The target is a DUF3368 domain-containing protein, with the sequence: MYVFDATPLIYLATVDRLGMLTEFEDDRLVPERVYDEVVTVGLDAGHADARRVERAVEDDVLTVATVERTASFERLAANDSLSEADAAVLALAAARDGTGVMDEQYGRDVAAAEGIETRGTAYLVLRSLKRDAITAEEARETIDAMVDAGWYCAPDLYAKLLRRIEDLA

The starting minibinder has the sequence: QRKPSAYEIQRAAFAYFKELLDRYPELRGPEGKEEVRRRLDAFYEEKFGDARKSAVARAKHNIEFHVEREYSQ

A model of the two together, with the target as the first chain:
Amino acid sequence: MYVFDATPLIYLATVDRLGMLTEFEDDRLVPERVYDEVVTVGLDAGHADARRVERAVEDDVLTVATVERTASFERLAANDSLSEADAAVLALAAARDGTGVMDEQYGRDVAAAEGIETRGTAYLVLRSLKRDAITAEEARETIDAMVDAGWYCAPDLYAKLLRRIEDLA
Amino acid sequence: QRKPSAYEIQRAAFAYFKELLDRYPELRGPEGKEEVRRRLDAFYEEKFGDARKSAVARAKHNIEFHVEREYSQ
């Protein structure tokens, strides 16, 4: 089970690669707060990625999930260094024994301290390649297109990603 | 009043950065890096002066990655 933060959805949608997620058997959840940030706000701003995320939910590629207001959620939401969306991702992942998909290092560090597994967007691209859902060329194109659209990818991670893509080709 | 997220600020700043380089090709030269930084700083203040400081700081950090990438050869 995967629980998505806004960044993976925005950039996979921007480069029109949300479809690769259908090759995973795992449930793919989006907290309501993340959906509101990406789709509701993004449609008002005229972002094409917002339309694509909306369509992915309509097509059951993604499922919007309610986050219960547990003591665990309230503790995470009280953390000044987490956005409300990050807190929702972590709380839902903990409640469902799932994996949070997020790129922000601080949020992933908090997750590790709470015993919550996380993966970044790059992991999903590499997993798709490893499962032959996309080619090595498509994996490289996806990474480069996301960076060109504004996705943050630390330089050492980028080099490792390109080497890993070559190894898996 | 809903304030913009770090993602909204970053998206706007990235679009502005690309527009600067397209409209003013002379900024792509080695001396243009500091001028781009100055214009980005002014952009954040003008467009997002009332935004949460943590959100602006995160957006600045992410955009600086793209500035460094552009001027690295």
């Amino acid at each position: 089970m995967y629980v998505f933060d806004a960044t993976p959805l925005i950039y996979l949608a921007t480069v029109d690669r949300l479809g690769m997620l259908t090759e995973f058997e795992d449930d793919r959840l989006v907290p309501e707060r993340v959906y509101d940030e990406v789709v509701t706000v993004g449609l008002d701003a005229g972002h094409a990625d917002a339309r694509r995320v909306e369509r992915a939910v309509e097509d059951d590629v993604l499922t919007v999930a309610t986050v219960e207001r547990t003591a665990s959620f309230e503790r995470l939401a009280a953390n000044d260094s987490l956005s409300e969306a990050d807190a929702a991702v972590l709380a839902l992942a903990a409640a469902r024994d799932g994996t949070g998909v997020m790129d922000e290092q601080y949020g992933r560090d908090v997750a590790a301290a709470e015993g919550i597994e996380t993966r970044g967007t790059a992991y999903l691209v590499l997993r798709s390649l490893k499962r032959d859902a996309i080619t090595a060329e498509e994996a490289r194109e996806t990474i480069d297109a996301m960076v060109d659209a504004g996705w943050y990818c630390a330089p050492d991670l980028y080099a490792k990603l390109l080497r890993r893509i070559e190894d898996l080709a | 009043q809903r304030k913009p997220s770090a993602y909204e600020i970053q998206r706007a700043a990235f679009a502005y950065f690309k527009e600067l380089l397209d409209r003013y090709p002379e900024l792509r030269g080695p001396e243009g890096k500091e001028e781009v930084r100055r214009r980005l700083d002014a952009f954040y203040e003008e467009k997002f002066g009332d935004a949460r400081k943590s959100a602006v700081a995160r957006a600045k950090h992410n955009i600086e990655f793209h500035v460094e990438r552009e001027y690295s050869q």

Every structure and every change in binding described here is predicted, not measured.

What happens with the swap R69T, on the binder's third helix? Predicted affinity falls. The arginine rests against the target's V147 and forms a salt bridge with its D148, whereas the threonine variant cannot be placed reliably on the target. A short, branched side chain may lack the reach this position needs. The starting design remains the current lead.

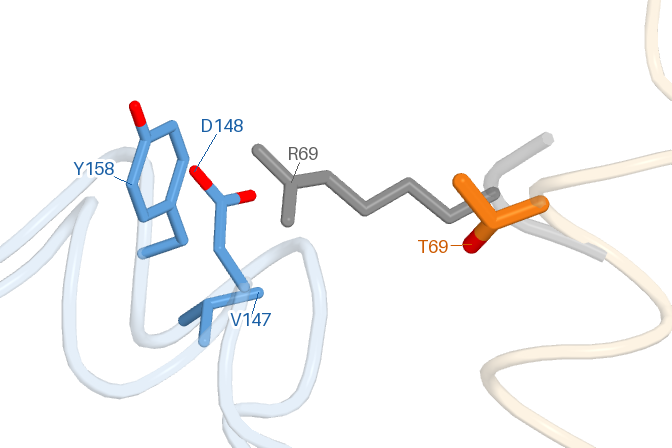
R69T beside the target's V147, D148 and Y158, with the old side chain in gray, the new one in orange and target residues in blue. Only one of the repeated predictions is pictured each time, with dashes for its possible hydrogen bonds; only those that persist from model to model count as bonds in the text.

What about E34A, on the second helix? The calculation finds essentially no change. Neither the glutamate nor the alanine keeps up any contact with the target, which probably explains why removing the charge matters so little. The swap is not kept.

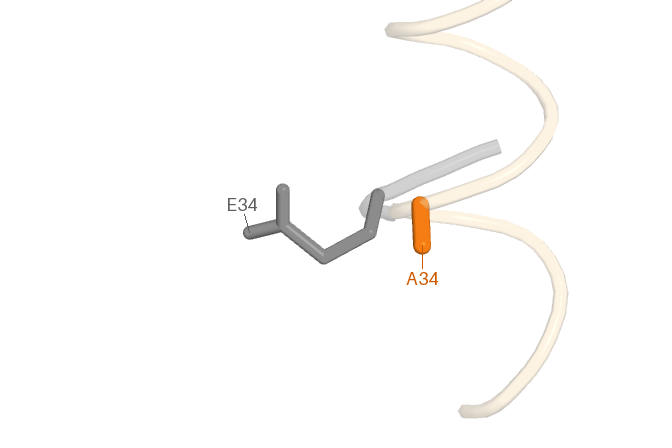
E34A, with no target residue near enough to be drawn.

How does Q10K, on the first helix, fare? It is disfavored by the calculation. The glutamine hydrogen-bonds to the target's Y11 and to the backbone of its G150. Lysine leaves the binding arrangement uncertain, so we can only infer that a long, flexible chain with a charged tip is a poor partner for these uncharged groups.

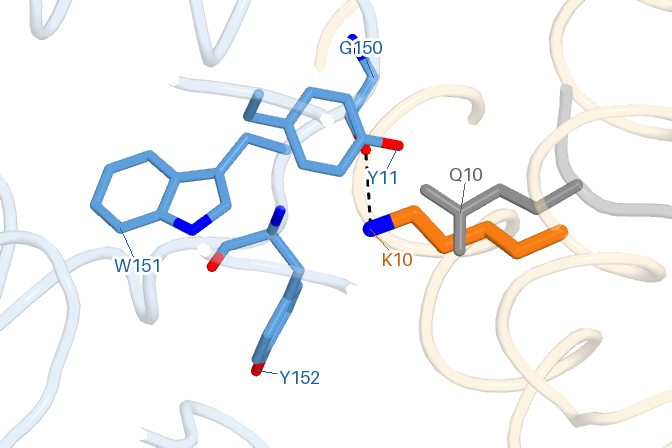
Q10K with the target's Y11, G150, W151 and Y152.

And if the same position takes a histidine, Q10H? The result is a large predicted gain, and this variant becomes the current lead. Histidine gives up the hydrogen bond to the target's Y11, but keeps the one to the G150 backbone and adds packing against Y152. Its ring seems to suit the spot by offering both a polar nitrogen and a flat face.

Elsewhere, the binder's R58 gains a salt bridge to the target's D86 and a contact with Y106, and the binder's N62 gains a hydrogen bond to the target's Y152, while the binder's F65 loses touch with the target's P155. Some of the benefit may come from this reseating of the third helix.

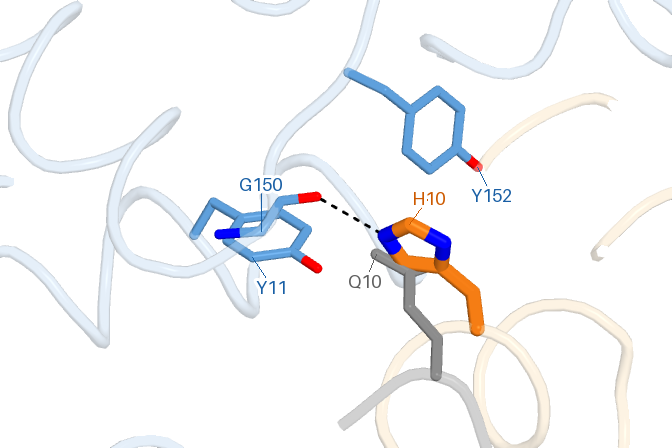
Q10H with the target's Y11, G150 and Y152.

With H10 in place, what does F14L do, one turn further along the first helix? Predicted affinity falls sharply. The phenylalanine lies across the target's D148, A149 and G150, where a helix runs into a loop, and with leucine no dependable model of the complex emerges. Alanine and glycine leave backbone exposed, and a broad aromatic ring probably covers it better than a branched chain, even a hydrophobic one.

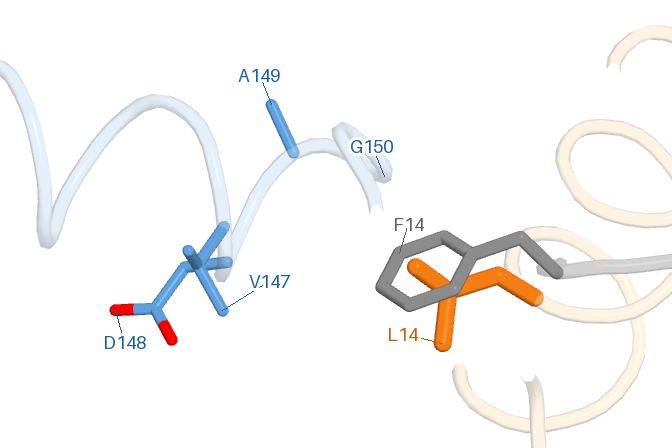
F14L with the target's V147, D148, A149 and G150.

Suppose the binder's new histidine becomes a glutamate, H10E: what follows? The predicted effect is strongly negative. Glutamate holds no lasting contact, so both the hydrogen bond to the target's G150 and the packing against Y152 disappear. A likely reason is that a carboxylate has no ring and cannot donate a hydrogen bond to a backbone carbonyl. Among other shifts, the binder's N62 loses its hydrogen bond to the target's Y152, and the binder's R2 comes near the like charge of the target's R33.

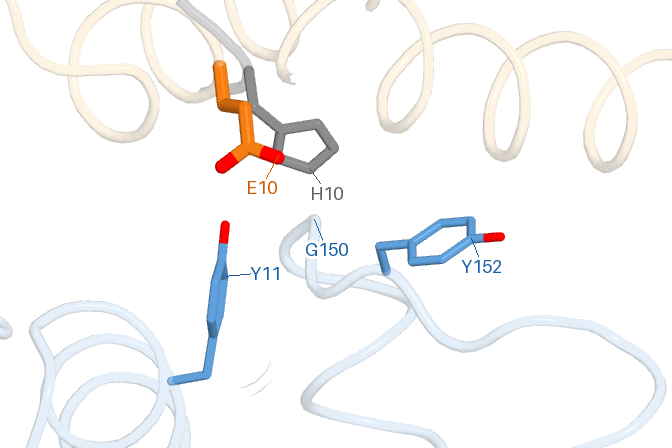
H10E with the target's Y11, G150 and Y152.

Over on the third helix, what comes of F65R? It brings a large predicted loss. The phenylalanine sits among the target's V147, Y152, C153 and Y158, a largely hydrophobic patch. The arginine variant has no trustworthy placement, and presumably its charged group is costly to strip of water in such surroundings.

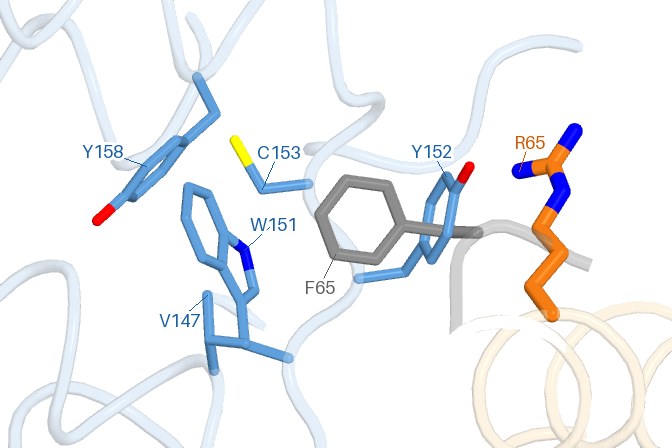
F65R among the target's V147, W151, Y152, C153 and Y158.

How does a small residue do there, as in F65S? This swap is also strongly disfavored by the calculation, and again the bound arrangement is unresolved. Serine brings no charge, but it is too small and polar to cover the surface that the ring covers. Together, the two variants suggest that the patch calls for hydrophobic bulk.

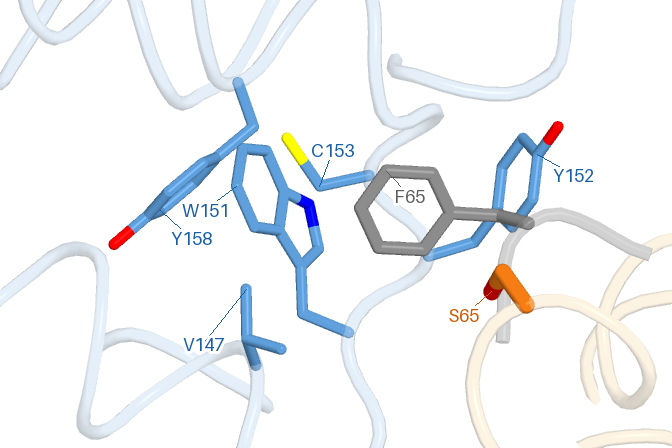
F65S among the target's V147, W151, Y152, C153 and Y158.

What would you expect from S54R, near the start of the third helix? Predicted affinity falls steeply. Serine hydrogen-bonds to the backbone of the target's D80 and nestles against S81, while arginine keeps only the S81 contact. Further along, the binder's R58 loses its salt bridge to the target's D86, its N62 the hydrogen bond to the target's Y152, and its F65 the contact with the target's Y158. Perhaps only a small residue lets this end of the helix sit snugly against the target's loop.

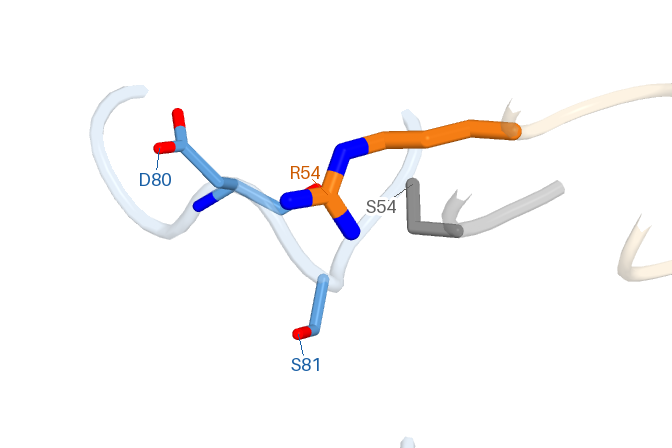
S54R next to the target's D80 and S81.

And N62K, in the middle of that helix? The predicted loss is large. Asparagine both touches and hydrogen-bonds to the target's Y152. Lysine still touches that ring and makes a new salt bridge with the target's E104, while the binder's H61 takes over the hydrogen bond. But the binder's H10, F14 and R58 lose their contacts with the target's Y152, D148 and D86, respectively. The added charge pair apparently cannot repay the disturbance around it.

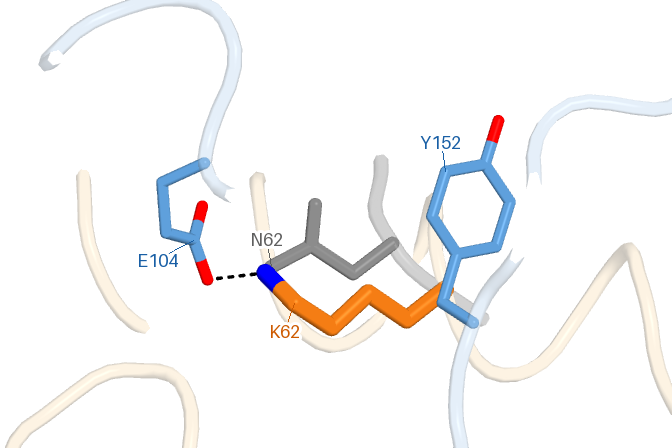
N62K with the target's E104 and Y152.

Back on the first helix, how does F14V compare with the current lead? It is heavily disfavored by the calculation. No convincing complex is found to replace the one in which the ring spans the target's D148 to G150. Valine is smaller still than leucine and less comfortable in a helix, which fits the idea that hydrophobic character alone is insufficient here.

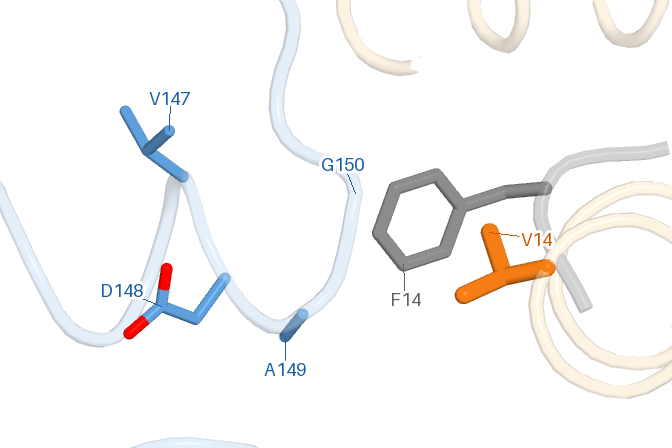
F14V with the target's V147, D148, A149 and G150.

What does R69P do to the design? Its predicted effect is strongly negative. In the current lead the arginine leans on the target's V147, and the proline variant cannot be positioned with any certainty. Besides being short, proline lacks the backbone NH that a helix uses for hydrogen bonding, so it may distort the end of the binder's third helix.

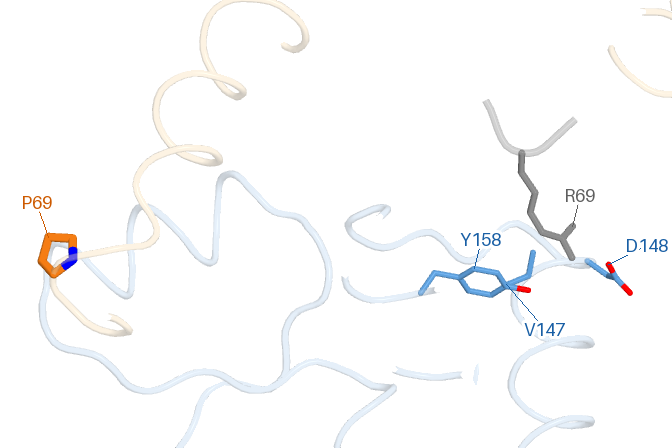
R69P, with the variant laid onto the earlier design's pose, beside the target's V147, D148 and Y158.

What if the first helix trades a charge for a ring, with R11F? Predicted affinity falls a long way. The arginine lies against the target's H47 and forms a salt bridge with D49. Phenylalanine does neither and merely grazes the target's Y11, and the salt bridge between the binder's R58 and the target's D86 goes too. This loop of the target seems to need a long side chain that can answer its negative charge.

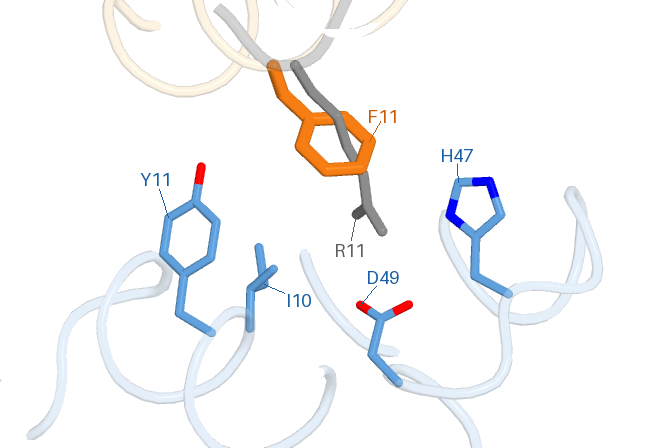
R11F with the target's I10, Y11, H47 and D49.

How about reversing a charge on the third helix, with R69D? That gives a predicted loss. Aspartate drops the arginine's contact with the target's V147 and finds no stable replacement, and the binder's R58 comes away from the target's Y106. Short reach is again a plausible cause, and an acid may also be unwelcome near the target's D148.

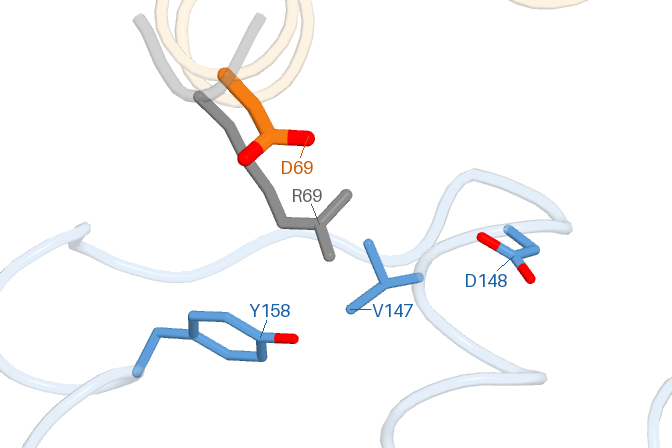
R69D beside the target's V147, D148 and Y158.

What is the effect of E8M, early in the first helix? Predicted affinity rises, and this variant, which also carries H10, becomes the current lead. The glutamate sits close to the target's E37, negative against negative. Methionine instead packs against E37 and V41, so it probably both relieves a repulsion and adds nonpolar contact, though this swap cannot separate the two. Nearby, the binder's Y7 now touches the target's E37, and the binder's R11 gains a hydrogen bond to the target's H47.

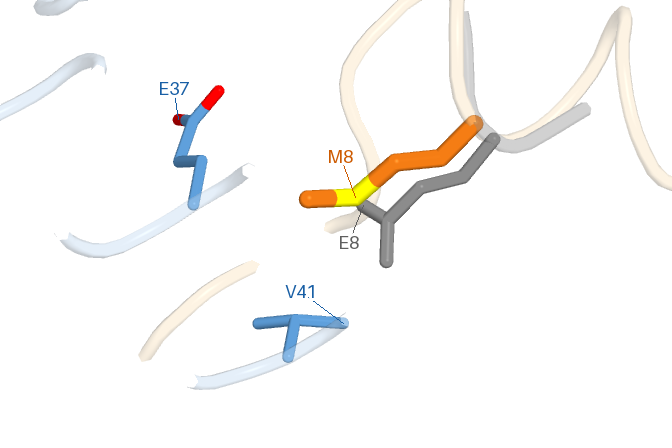
E8M with the target's E37 and V41.

With M8 carried forward, where does R11N leave the design? It suffers a large predicted loss. By now the arginine contacts the target's I10 and H47, hydrogen-bonds to H47 and pairs with D49. The asparagine variant yields no reliable picture of binding. Although polar, asparagine is short and neutral, so as with phenylalanine, the missing combination of length and positive charge is the likely problem.

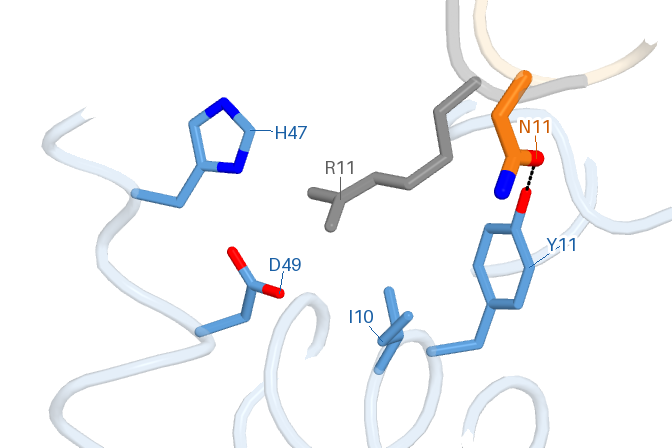
R11N with the target's I10, Y11, H47 and D49.

What about an asparagine one turn along, F14N? The calculation strongly disfavors it. Where the ring covers the target's D148, A149 and G150, asparagine only brushes the latter two. The binder's K18 picks up a hydrogen bond to the backbone of the target's D148, while the binder's M8 slips off the target's E37. Taken with leucine and valine, this points to the size and flatness of the ring as what matters.

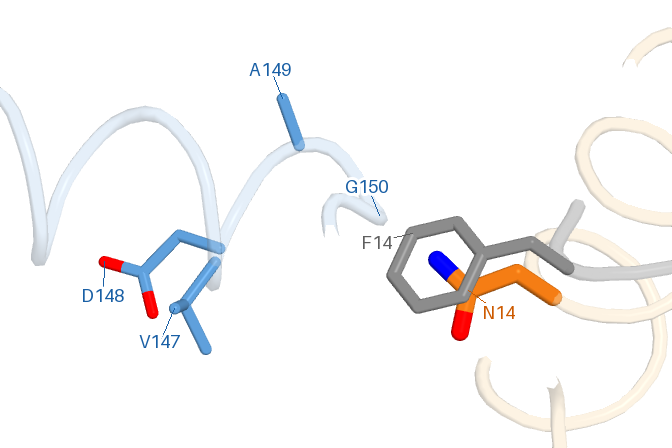
F14N with the target's V147, D148, A149 and G150.

And what does R69Q do on the third helix? Predicted affinity stays about level, and the current lead keeps its arginine. That arginine touches the target's V147 and Y158. Glutamine retains the Y158 contact, although the binder's R11 loses its hydrogen bond to the target's H47. Set beside threonine, proline and aspartate, this suggests that a fairly long side chain suited to a helix counts for more here than positive charge.

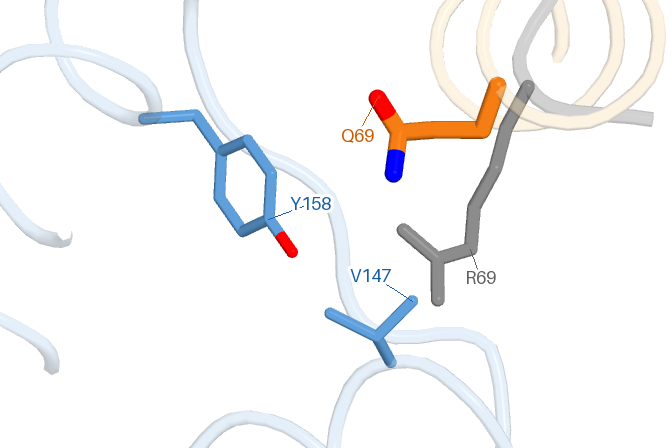
R69Q beside the target's V147 and Y158.

The best design overall carries Q10H and E8M, which together give a large predicted gain over the start. Its sequence is: QRKPSAYMIHRAAFAYFKELLDRYPELRGPEGKEEVRRRLDAFYEEKFGDARKSAVARAKHNIEFHVEREYSQ

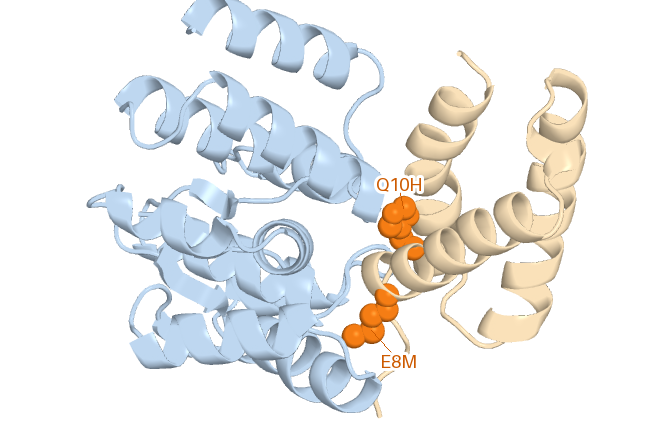
The whole final complex, with the target in pale blue, the binder in pale orange and the side chains changed by E8M and Q10H as orange spheres.

So what does this target want from a binder? The predictions favor an interface built on the first and third helices, much of it gathered around the target's V147 to C153. There they favor a histidine at binder position 10, to bond with the target's G150 backbone and meet its Y152, and phenylalanines at binder positions 14 and 65, to cover the surfaces on either side. They also favor the binder's N62 over a lysine against Y152, and a long residue such as arginine or glutamine at binder position 69.

Beyond that stretch, the calculation prefers the binder's R11 facing the target's H47 and D49, the binder's uncharged M8 beside the target's E37 and V41, and the binder's small, hydrogen-bonding S54 against the target's D80 and S81. The binder's Y7, R52, R58 and H66 also pack and make polar contacts in the confidently modelled final interface, but no variant tests them.

The predictions argue against replacing either of those phenylalanines with smaller or polar residues, and against a lysine or glutamate at binder position 10, an acid at 8, giving up the arginine at 11, a long charged chain at 54 or 62, or a short residue or proline at 69. The swaps they favor improve the local fit while leaving most of the surrounding contacts in place.